The target was a helix-turn-helix domain-containing protein from Actinomycetes.

Target sequence: MNSERLSGLGLEPVLTTSELAEYLGVHVQAIYDLRTDGRGPAGMRVGREIRYRVSDVIRWLDGIHESQAVPAFGGEA

Starting antibody Fv, numbered sequentially along each chain: VH: QVQLQQPGAELVKPGASVKVSCKASGYIPIVNVFYWVKQRPGQGLEWIGRINPLLGIINYNQKFKGKATLTVDKSSSTAYMQLSSLTSEDSAVYYCAIMFQIGEERYEYWGQGTSVTVSS VL: DIVMTQSQKFMSTSVGDRVSVTCKASQNIKNYLAWYQQKPGQSPKALIYSASNRYSGVPDRFTGSGSGTDFTLTISNVQSEDLAEYFCQQSYSDHETFGAGTKLELK

Predicted complex (target, then binder):
Amino acid sequence: MNSERLSGLGLEPVLTTSELAEYLGVHVQAIYDLRTDGRGPAGMRVGREIRYRVSDVIRWLDGIHESQAVPAFGGEA
Amino acid sequence: QVQLQQPGAELVKPGASVKVSCKASGYIPIVNVFYWVKQRPGQGLEWIGRINPLLGIINYNQKFKGKATLTVDKSSSTAYMQLSSLTSEDSAVYYCAIMFQIGEERYEYWGQGTSVTVSS
Amino acid sequence: DIVMTQSQKFMSTSVGDRVSVTCKASQNIKNYLAWYQQKPGQSPKALIYSASNRYSGVPDRFTGSGSGTDFTLTISNVQSEDLAEYFCQQSYSDHETFGAGTKLELK
């Protein structure tokens, strides 16, 4: 979904699971695993699919960044 | 404009380990992925693995599990790949790359490669 | 492993031509396909992601198409700087794999 087009309509951009995975540079299964573990961004069920509001993804990323104020890099998922 | 700096060459002995650096300079968004590719002379490309530093998610090509170890130092924007238990089969050029997205634009930058030579 | 097959190792073309490089996956990989260009002595350069999306800075003459198992990179109005080797790559599985490459040569 093109975020420029959605912004032009006054709608908040949303991502599919595959678009979110692509943005994060992970496999789609990692998104599903995060969701199952309750460690992923808030999602909306739209029919049989999950959509992610960009604002919810940003909020989620901000939470991860704050919790990593002094983390060691190179850890395993 | 992002640039990735890798050492040009590493000469190592069989059985040893080598740690190849990949320093990114320029603006790097906090959401990014580093990944590594192997290329032996005159041959195609082999994907080794990737690391998302923010999420701590690392994915390895199964062939390289136990051979390669990926880490990142966020403070210096430097990715590392350690190759262990080196043999002549590990002699190759190793490229690092970084990928990220800003808005609808996706960017990918490559280092110039590190030639690792394993000699007895 | 998902095998990526580029059936032509070499393709001859002329400046100004339109050429298509093909790539076939051994199973359905949806749109998880990327295209790379590599010139002799240089690092690879990313061209296309998700089968059809250009990376920033990639000229409009490069077009990706296809889904499922059959994919095509089309170069319209070939320029001399486009003479290179082209690799497809799948990212559908955790064990990402490349095709063997297709070398585009001047006729």

Every structure and binding outcome described here came from computation, not from experiment.

The first trial, heavy L54F, replaced a CDR-H2 leucine whose contacts were unknown, since the starting design could not be placed reliably on the target. The substitution yielded a looser predicted binder. The variant's placement was also uncertain, leaving no structural explanation, and the starting sequence remained the working design.

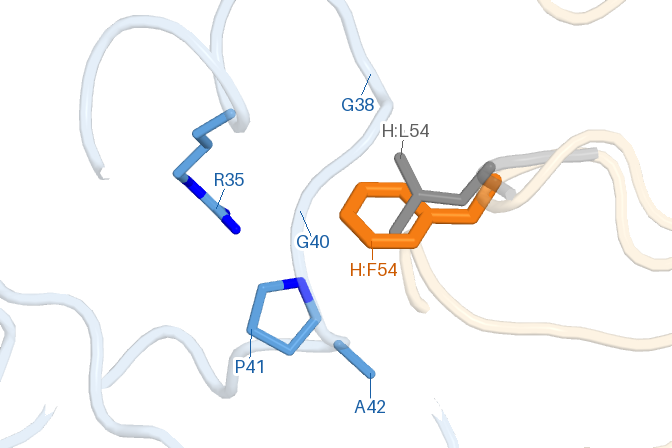
Heavy L54F, with the old binder laid onto the new pose, the old side chain gray, the new one orange, and target Arg35, Gly38, Gly40, Pro41 and Ala42 blue. In every panel, a dashed line is a polar contact in that particular model; the description keeps to bonds found in a majority of the models.

Heavy E104A removed a negative charge from CDR-H3, where the glutamate had no identifiable partner. When assessed, the variant was predicted to bind about as strongly as the working design. It still lacked a dependable pose and was not kept.

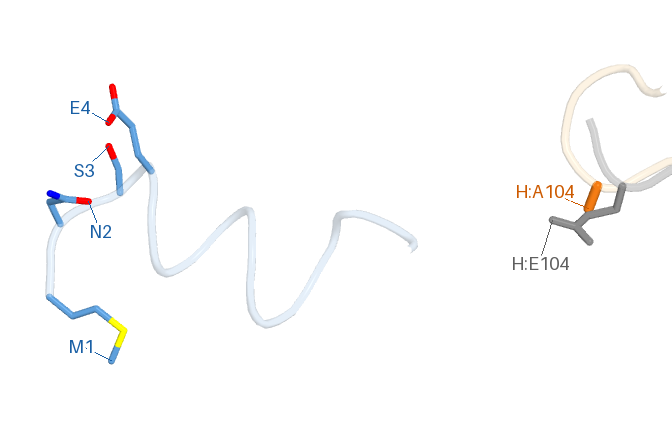
Heavy E104A, shown with target Met1, Asn2, Ser3 and Glu4.

Heavy V31I added one carbon to a CDR-H1 valine whose surroundings were likewise unresolved. The modelled grip on the target loosened. No trustworthy contacts emerged to say why, and valine stayed.

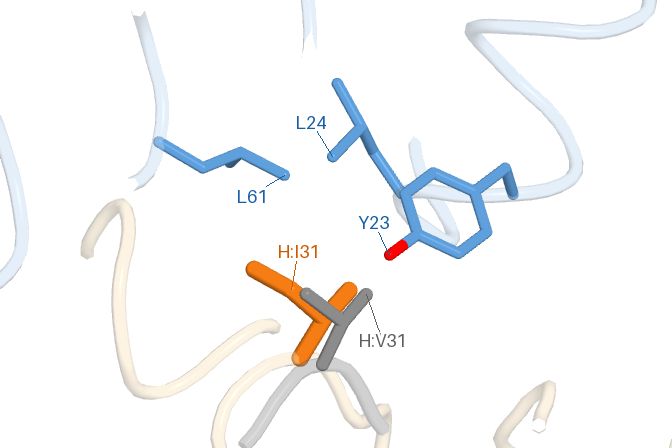
Heavy V31I, shown with target Tyr23, Leu24 and Leu61.

Heavy L54H put a polar ring in place of the CDR-H2 leucine, still without known partners. So altered, the binder was expected to bind the target less readily. Its position remained too doubtful to interpret, although two different rings had now fared worse than leucine.

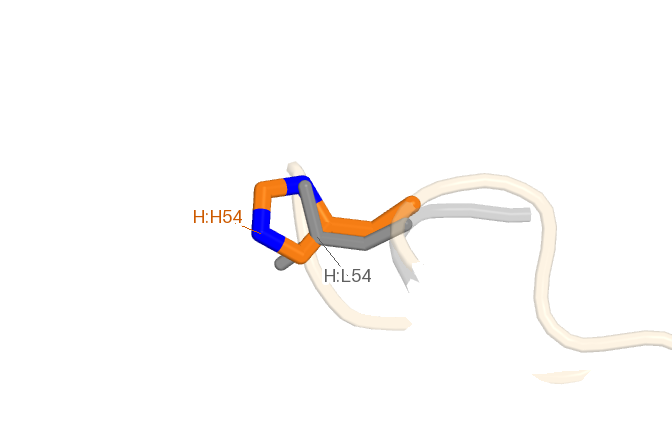
Heavy L54H, with the old binder laid onto the new pose and no target residue near enough to draw.

Heavy Q101F exchanged a CDR-H3 glutamine of undetermined contacts for an aromatic residue. Owing to this substitution, the predicted complex strengthened. A credible pose appeared, with heavy Phe101 resting against Glu22 and Tyr23 in a target helix. The ring probably offered a better nonpolar surface than the amide for the tyrosine and the carbon stem of the glutamate. This variant became the working design.

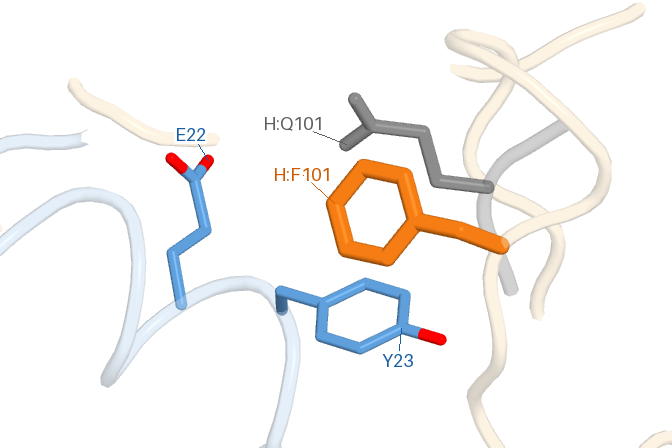
Heavy Q101F, shown with target Glu22 and Tyr23.

Heavy V31Y enlarged the CDR-H1 valine, which now nestled against target Tyr23, Leu24 and Leu61. On evaluation, the substitution hurt predicted binding severely. The variant could no longer be positioned with confidence. Together with the earlier isoleucine result, this suggested a hydrophobic site with room for valine and little more.

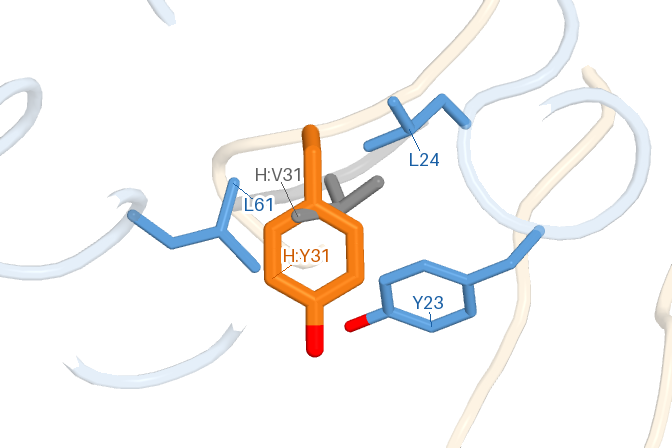
Heavy V31Y, with the variant laid onto the earlier design's pose beside target Tyr23, Leu24 and Leu61.

Heavy N59Q lengthened a CDR-H2 asparagine that only grazed target His27. Applied to the working design, it yielded a tighter predicted binder and was carried forward. Heavy Gln59 lay against target loop residues Val26 and His27 and hydrogen-bonded to the His27 backbone. The pose shifted, and heavy Arg50 lost its hydrogen bond to the backbone of target Gly25. The extra methylene apparently brought the amide within reach of the loop, a gain that outweighed this loss.

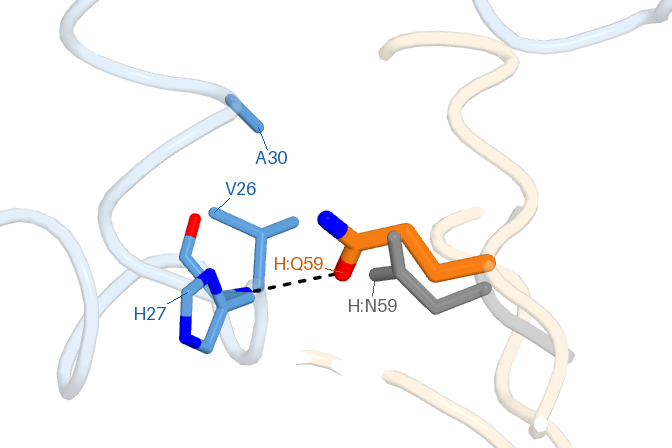
Heavy N59Q, shown with target Val26, His27 and Ala30.

Heavy R106Y replaced a CDR-H3 arginine in marginal contact with target Glu22. The variant was computed to bind far less strongly than the working design. No reliable pose remained, and so slight a contact did not explain so large a loss. The positive charge may have attracted the glutamate at a distance, or the rigid ring may have disturbed the binder's loop.

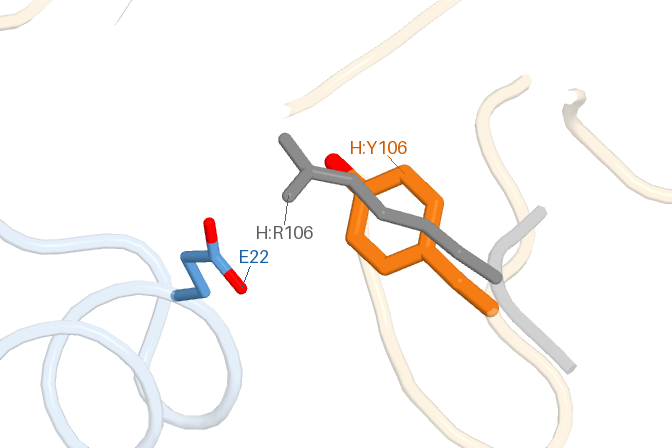
Heavy R106Y, with the variant laid onto the earlier design's pose beside target Glu22.

Heavy F101I traded the ring lying on target Glu22 and Tyr23 for a branched aliphatic side chain. The predicted grip on the target slackened. Isoleucine met the same two residues, while light Tyr49 lost its packing against target Glu22. With both glutamine and isoleucine inferior to phenylalanine, the site seemed to favor a broad, flat ring over hydrophobicity alone.

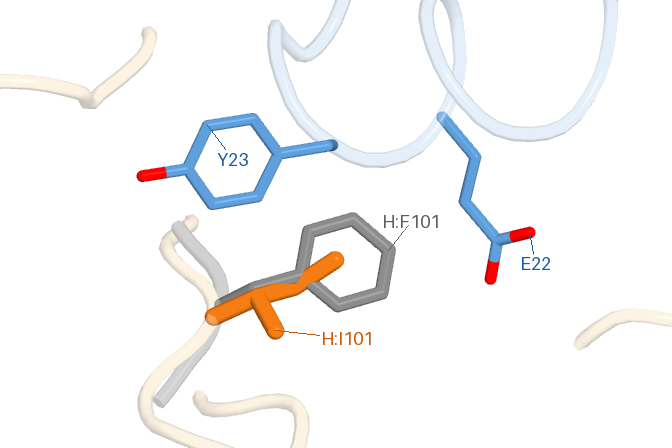
Heavy F101I, shown with target Glu22 and Tyr23.

Heavy L54T shortened the leucine that, in the working design, leaned on Ile64 and His65 of a target helix. The binder was now expected to engage the target less readily. Threonine merely brushed target Ile64 and Gln68, and was probably too short and polar to cover the same surface.

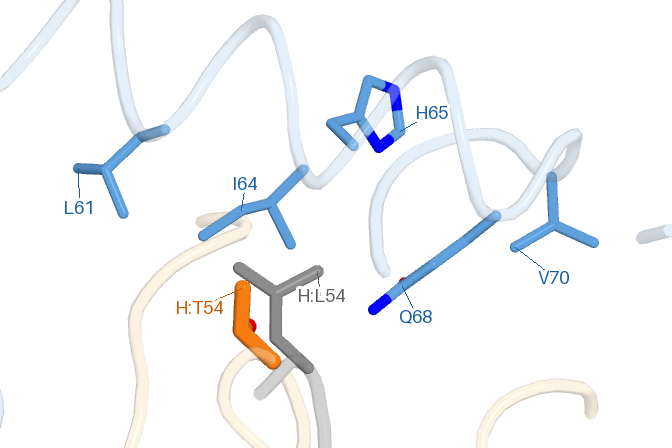
Heavy L54T, shown with target Leu61, Ile64, His65, Gln68 and Val70.

Heavy L54F was then tried in this newer background, replacing the same leucine against target Ile64 and His65. With this substitution, the modelled complex weakened. Phenylalanine kept both partners and added target Leu61, so the contacts alone did not account for the result. Leucine had outperformed phenylalanine, histidine and threonine, which pointed to a preference for its particular aliphatic shape.

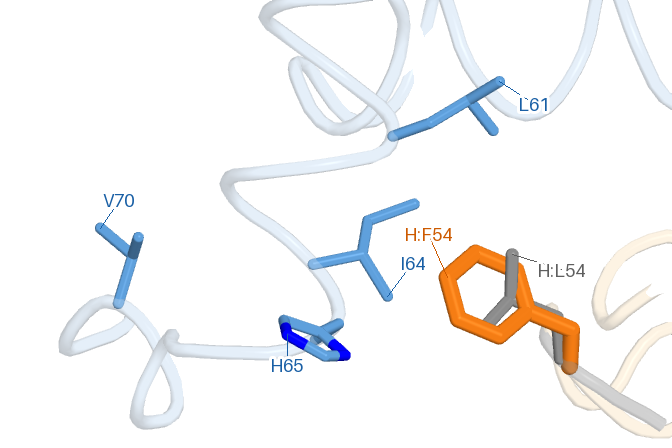
Heavy L54F, shown with target Leu61, Ile64, His65 and Val70.

Heavy I57L moved the branch point of a CDR-H2 side chain that touched target Val26 and Ala30. The change proved harmful to computed binding. Leucine held on to target Val26 but exchanged Ala30 for Leu34. Because the two isomers have the same size and similar hydrophobicity, the likely cause was a poorer match of shape.

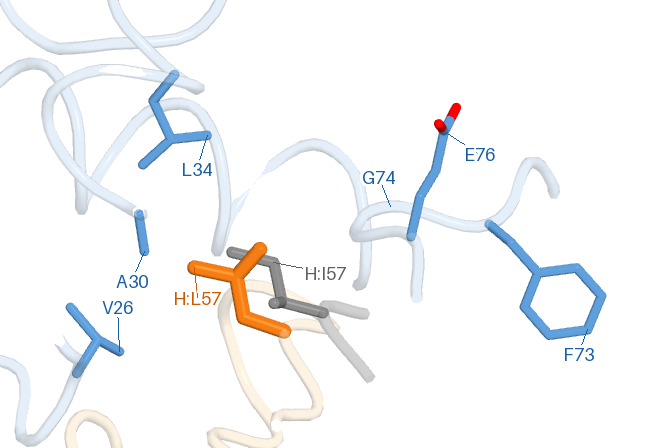
Heavy I57L, shown with target residues including Val26, Ala30 and Leu34.

Light Y49V removed a framework ring that lay against target Glu22. It yielded a predicted binder about equivalent to the working design and was not adopted. Valine scarcely reached the glutamate, suggesting that the tyrosine's packing contributed little.

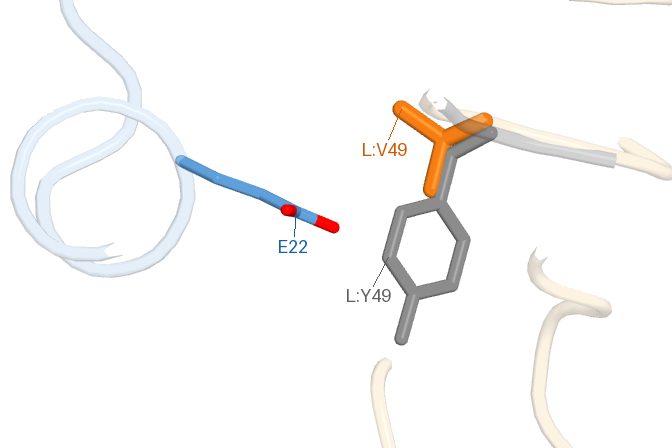
Light Y49V, shown with target Glu22.

Light S50D replaced a CDR-L2 serine that hydrogen-bonded to target Glu22. On assessment, the variant was predicted to bind much more weakly than the working design. Aspartate set one negative charge beside another, and the pose moved. Heavy Phe101 lost contact with target Glu22, and the light Tyr92 backbone lost its hydrogen bond to target His27, although heavy Arg50 gained packing and a hydrogen bond with the target Gly25 backbone. Repulsion between the carboxylates was the most plausible cause.

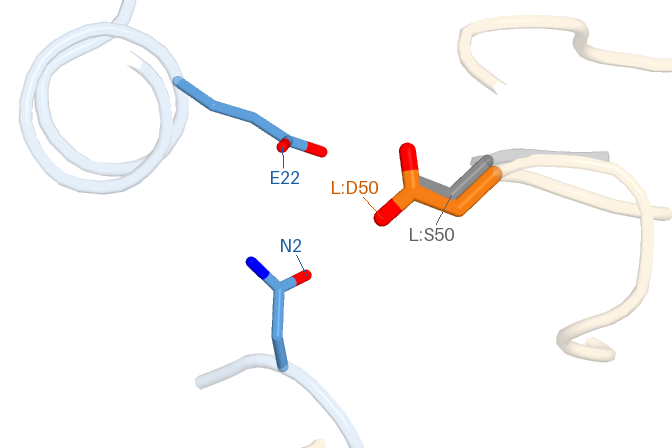
Light S50D, with the old binder laid onto the new pose beside target Asn2 and Glu22.

Heavy I30Y introduced a phenolic ring in CDR-H1, where isoleucine had rested on target His65. The modelled grip tightened, and the substitution joined the working design. Heavy Tyr30 covered target Leu61 and His65 and hydrogen-bonded to Asp62, while heavy Val31 lost contact with target Leu24. Tyrosine probably suited this mixed helical surface by supplying both a ring for packing and a hydroxyl for polar recognition.

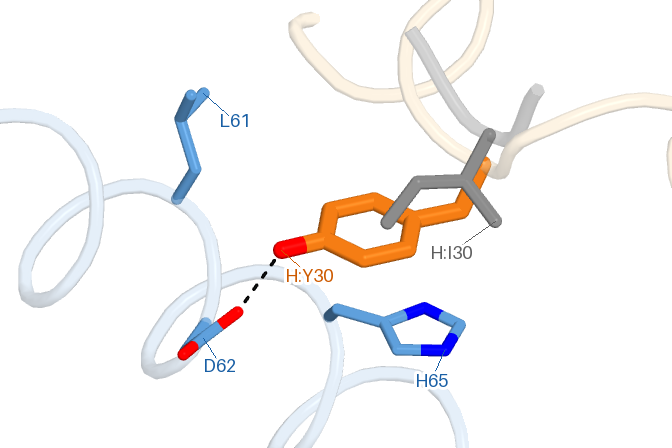
Heavy I30Y, shown with target Leu61, Asp62 and His65.

Light S93P constrained CDR-L3 at a serine that only skimmed target His27. The binder was expected to bind much as before, and serine was retained. The proline's backbone formed hydrogen bonding with the target backbone at Val28 and Gln29. Heavy Val31, heavy Trp47 and light Tyr32 gained packing with target Leu24, His27 and Val28, respectively. However, a salt bridge that heavy Arg106 had by then formed with target Glu22 disappeared, as did the bond from the light Tyr92 backbone to target His27. Gains and losses seemingly cancelled.

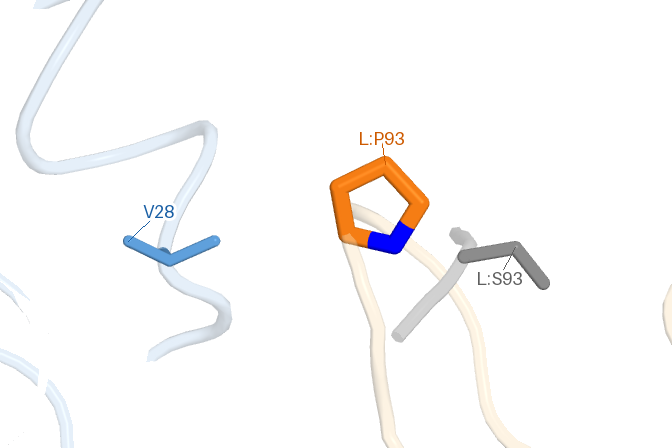
Light S93P, with the old binder laid onto the new pose beside target Val28.

Light S50R placed a positive charge where serine hydrogen-bonded to target Glu22. The predicted complex stayed about as stable as before, and the working design was unchanged. Arginine lay along the glutamate and formed a salt bridge with it, and heavy Val31 regained target Leu24. The cost of desolvating and ordering a long side chain may have offset the attraction, particularly with heavy Arg106 already paired to the same carboxylate.

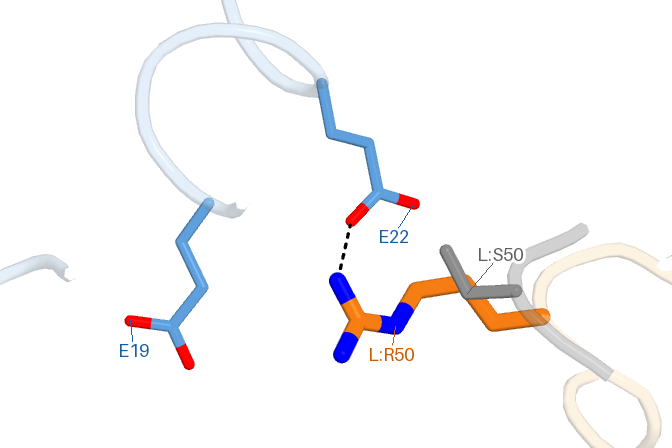
Light S50R, shown with target Glu19 and Glu22.

Heavy V33T swapped a methyl for a hydroxyl on a CDR-H1 valine seated against target Gly25. It neither helped nor hurt computed binding appreciably and was not kept. Threonine preserved that packing and hydrogen-bonded to the backbone of target Leu24 and Gly25, but heavy Val31 lost contact with target Tyr23, and heavy Gln59 with target Val26. The new bonds perhaps only repaid those losses and the cost of stripping water from the hydroxyl.

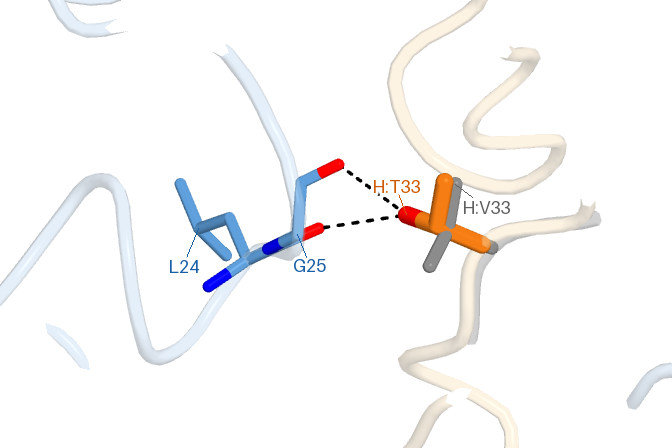
Heavy V33T, shown with target Leu24 and Gly25.

The best design overall carried heavy I30Y+N59Q+Q101F. It was predicted to bind far better than the starting design, and its modelled interface was of moderate confidence.

Final sequence: VH: QVQLQQPGAELVKPGASVKVSCKASGYIPYVNVFYWVKQRPGQGLEWIGRINPLLGIIQYNQKFKGKATLTVDKSSSTAYMQLSSLTSEDSAVYYCAIMFFIGEERYEYWGQGTSVTVSS VL: DIVMTQSQKFMSTSVGDRVSVTCKASQNIKNYLAWYQQKPGQSPKALIYSASNRYSGVPDRFTGSGSGTDFTLTISNVQSEDLAEYFCQQSYSDHETFGAGTKLELK

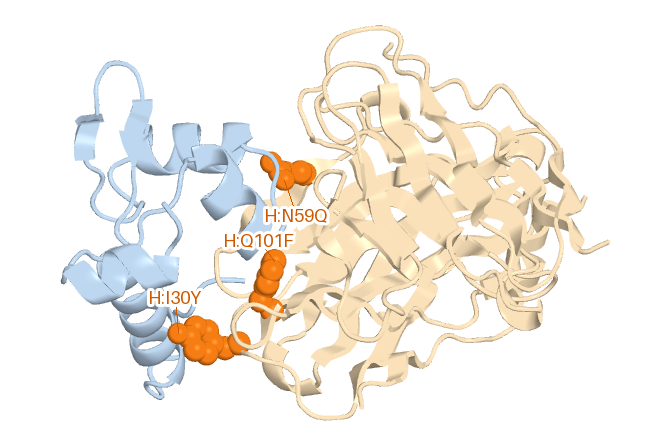
The whole final complex, with the target pale blue, the binder pale orange and the side chains that differ from the start as orange spheres.

Taken together, the predictions favored a binder that engaged three regions of the target, mainly through the heavy chain. At target Glu22 and Tyr23, they favored an aromatic ring at heavy 101, arginine at heavy 106 and a hydrogen-bond donor at light 50, where serine and arginine served about equally. Along the target stretch from Val26 to Leu34, they favored glutamine at heavy 59, long enough to reach the loop backbone, and beta-branched isoleucine at heavy 57. On the target helix bearing Leu61, Asp62, Ile64 and His65, they favored tyrosine at heavy 30 and leucine at heavy 54, with a compact valine at heavy 31 bridging target Tyr23 and Leu61.

The changes most strongly disfavored were a negative charge facing target Glu22, a bulky ring at heavy 31 and tyrosine in place of heavy Arg106. The alternatives tried for heavy Leu54, Ile57 and Phe101 also lowered predicted binding. Heavy 33, light 49 and light 93 tolerated their substitutions without benefit, and added polar contacts did not by themselves ensure a tighter predicted complex.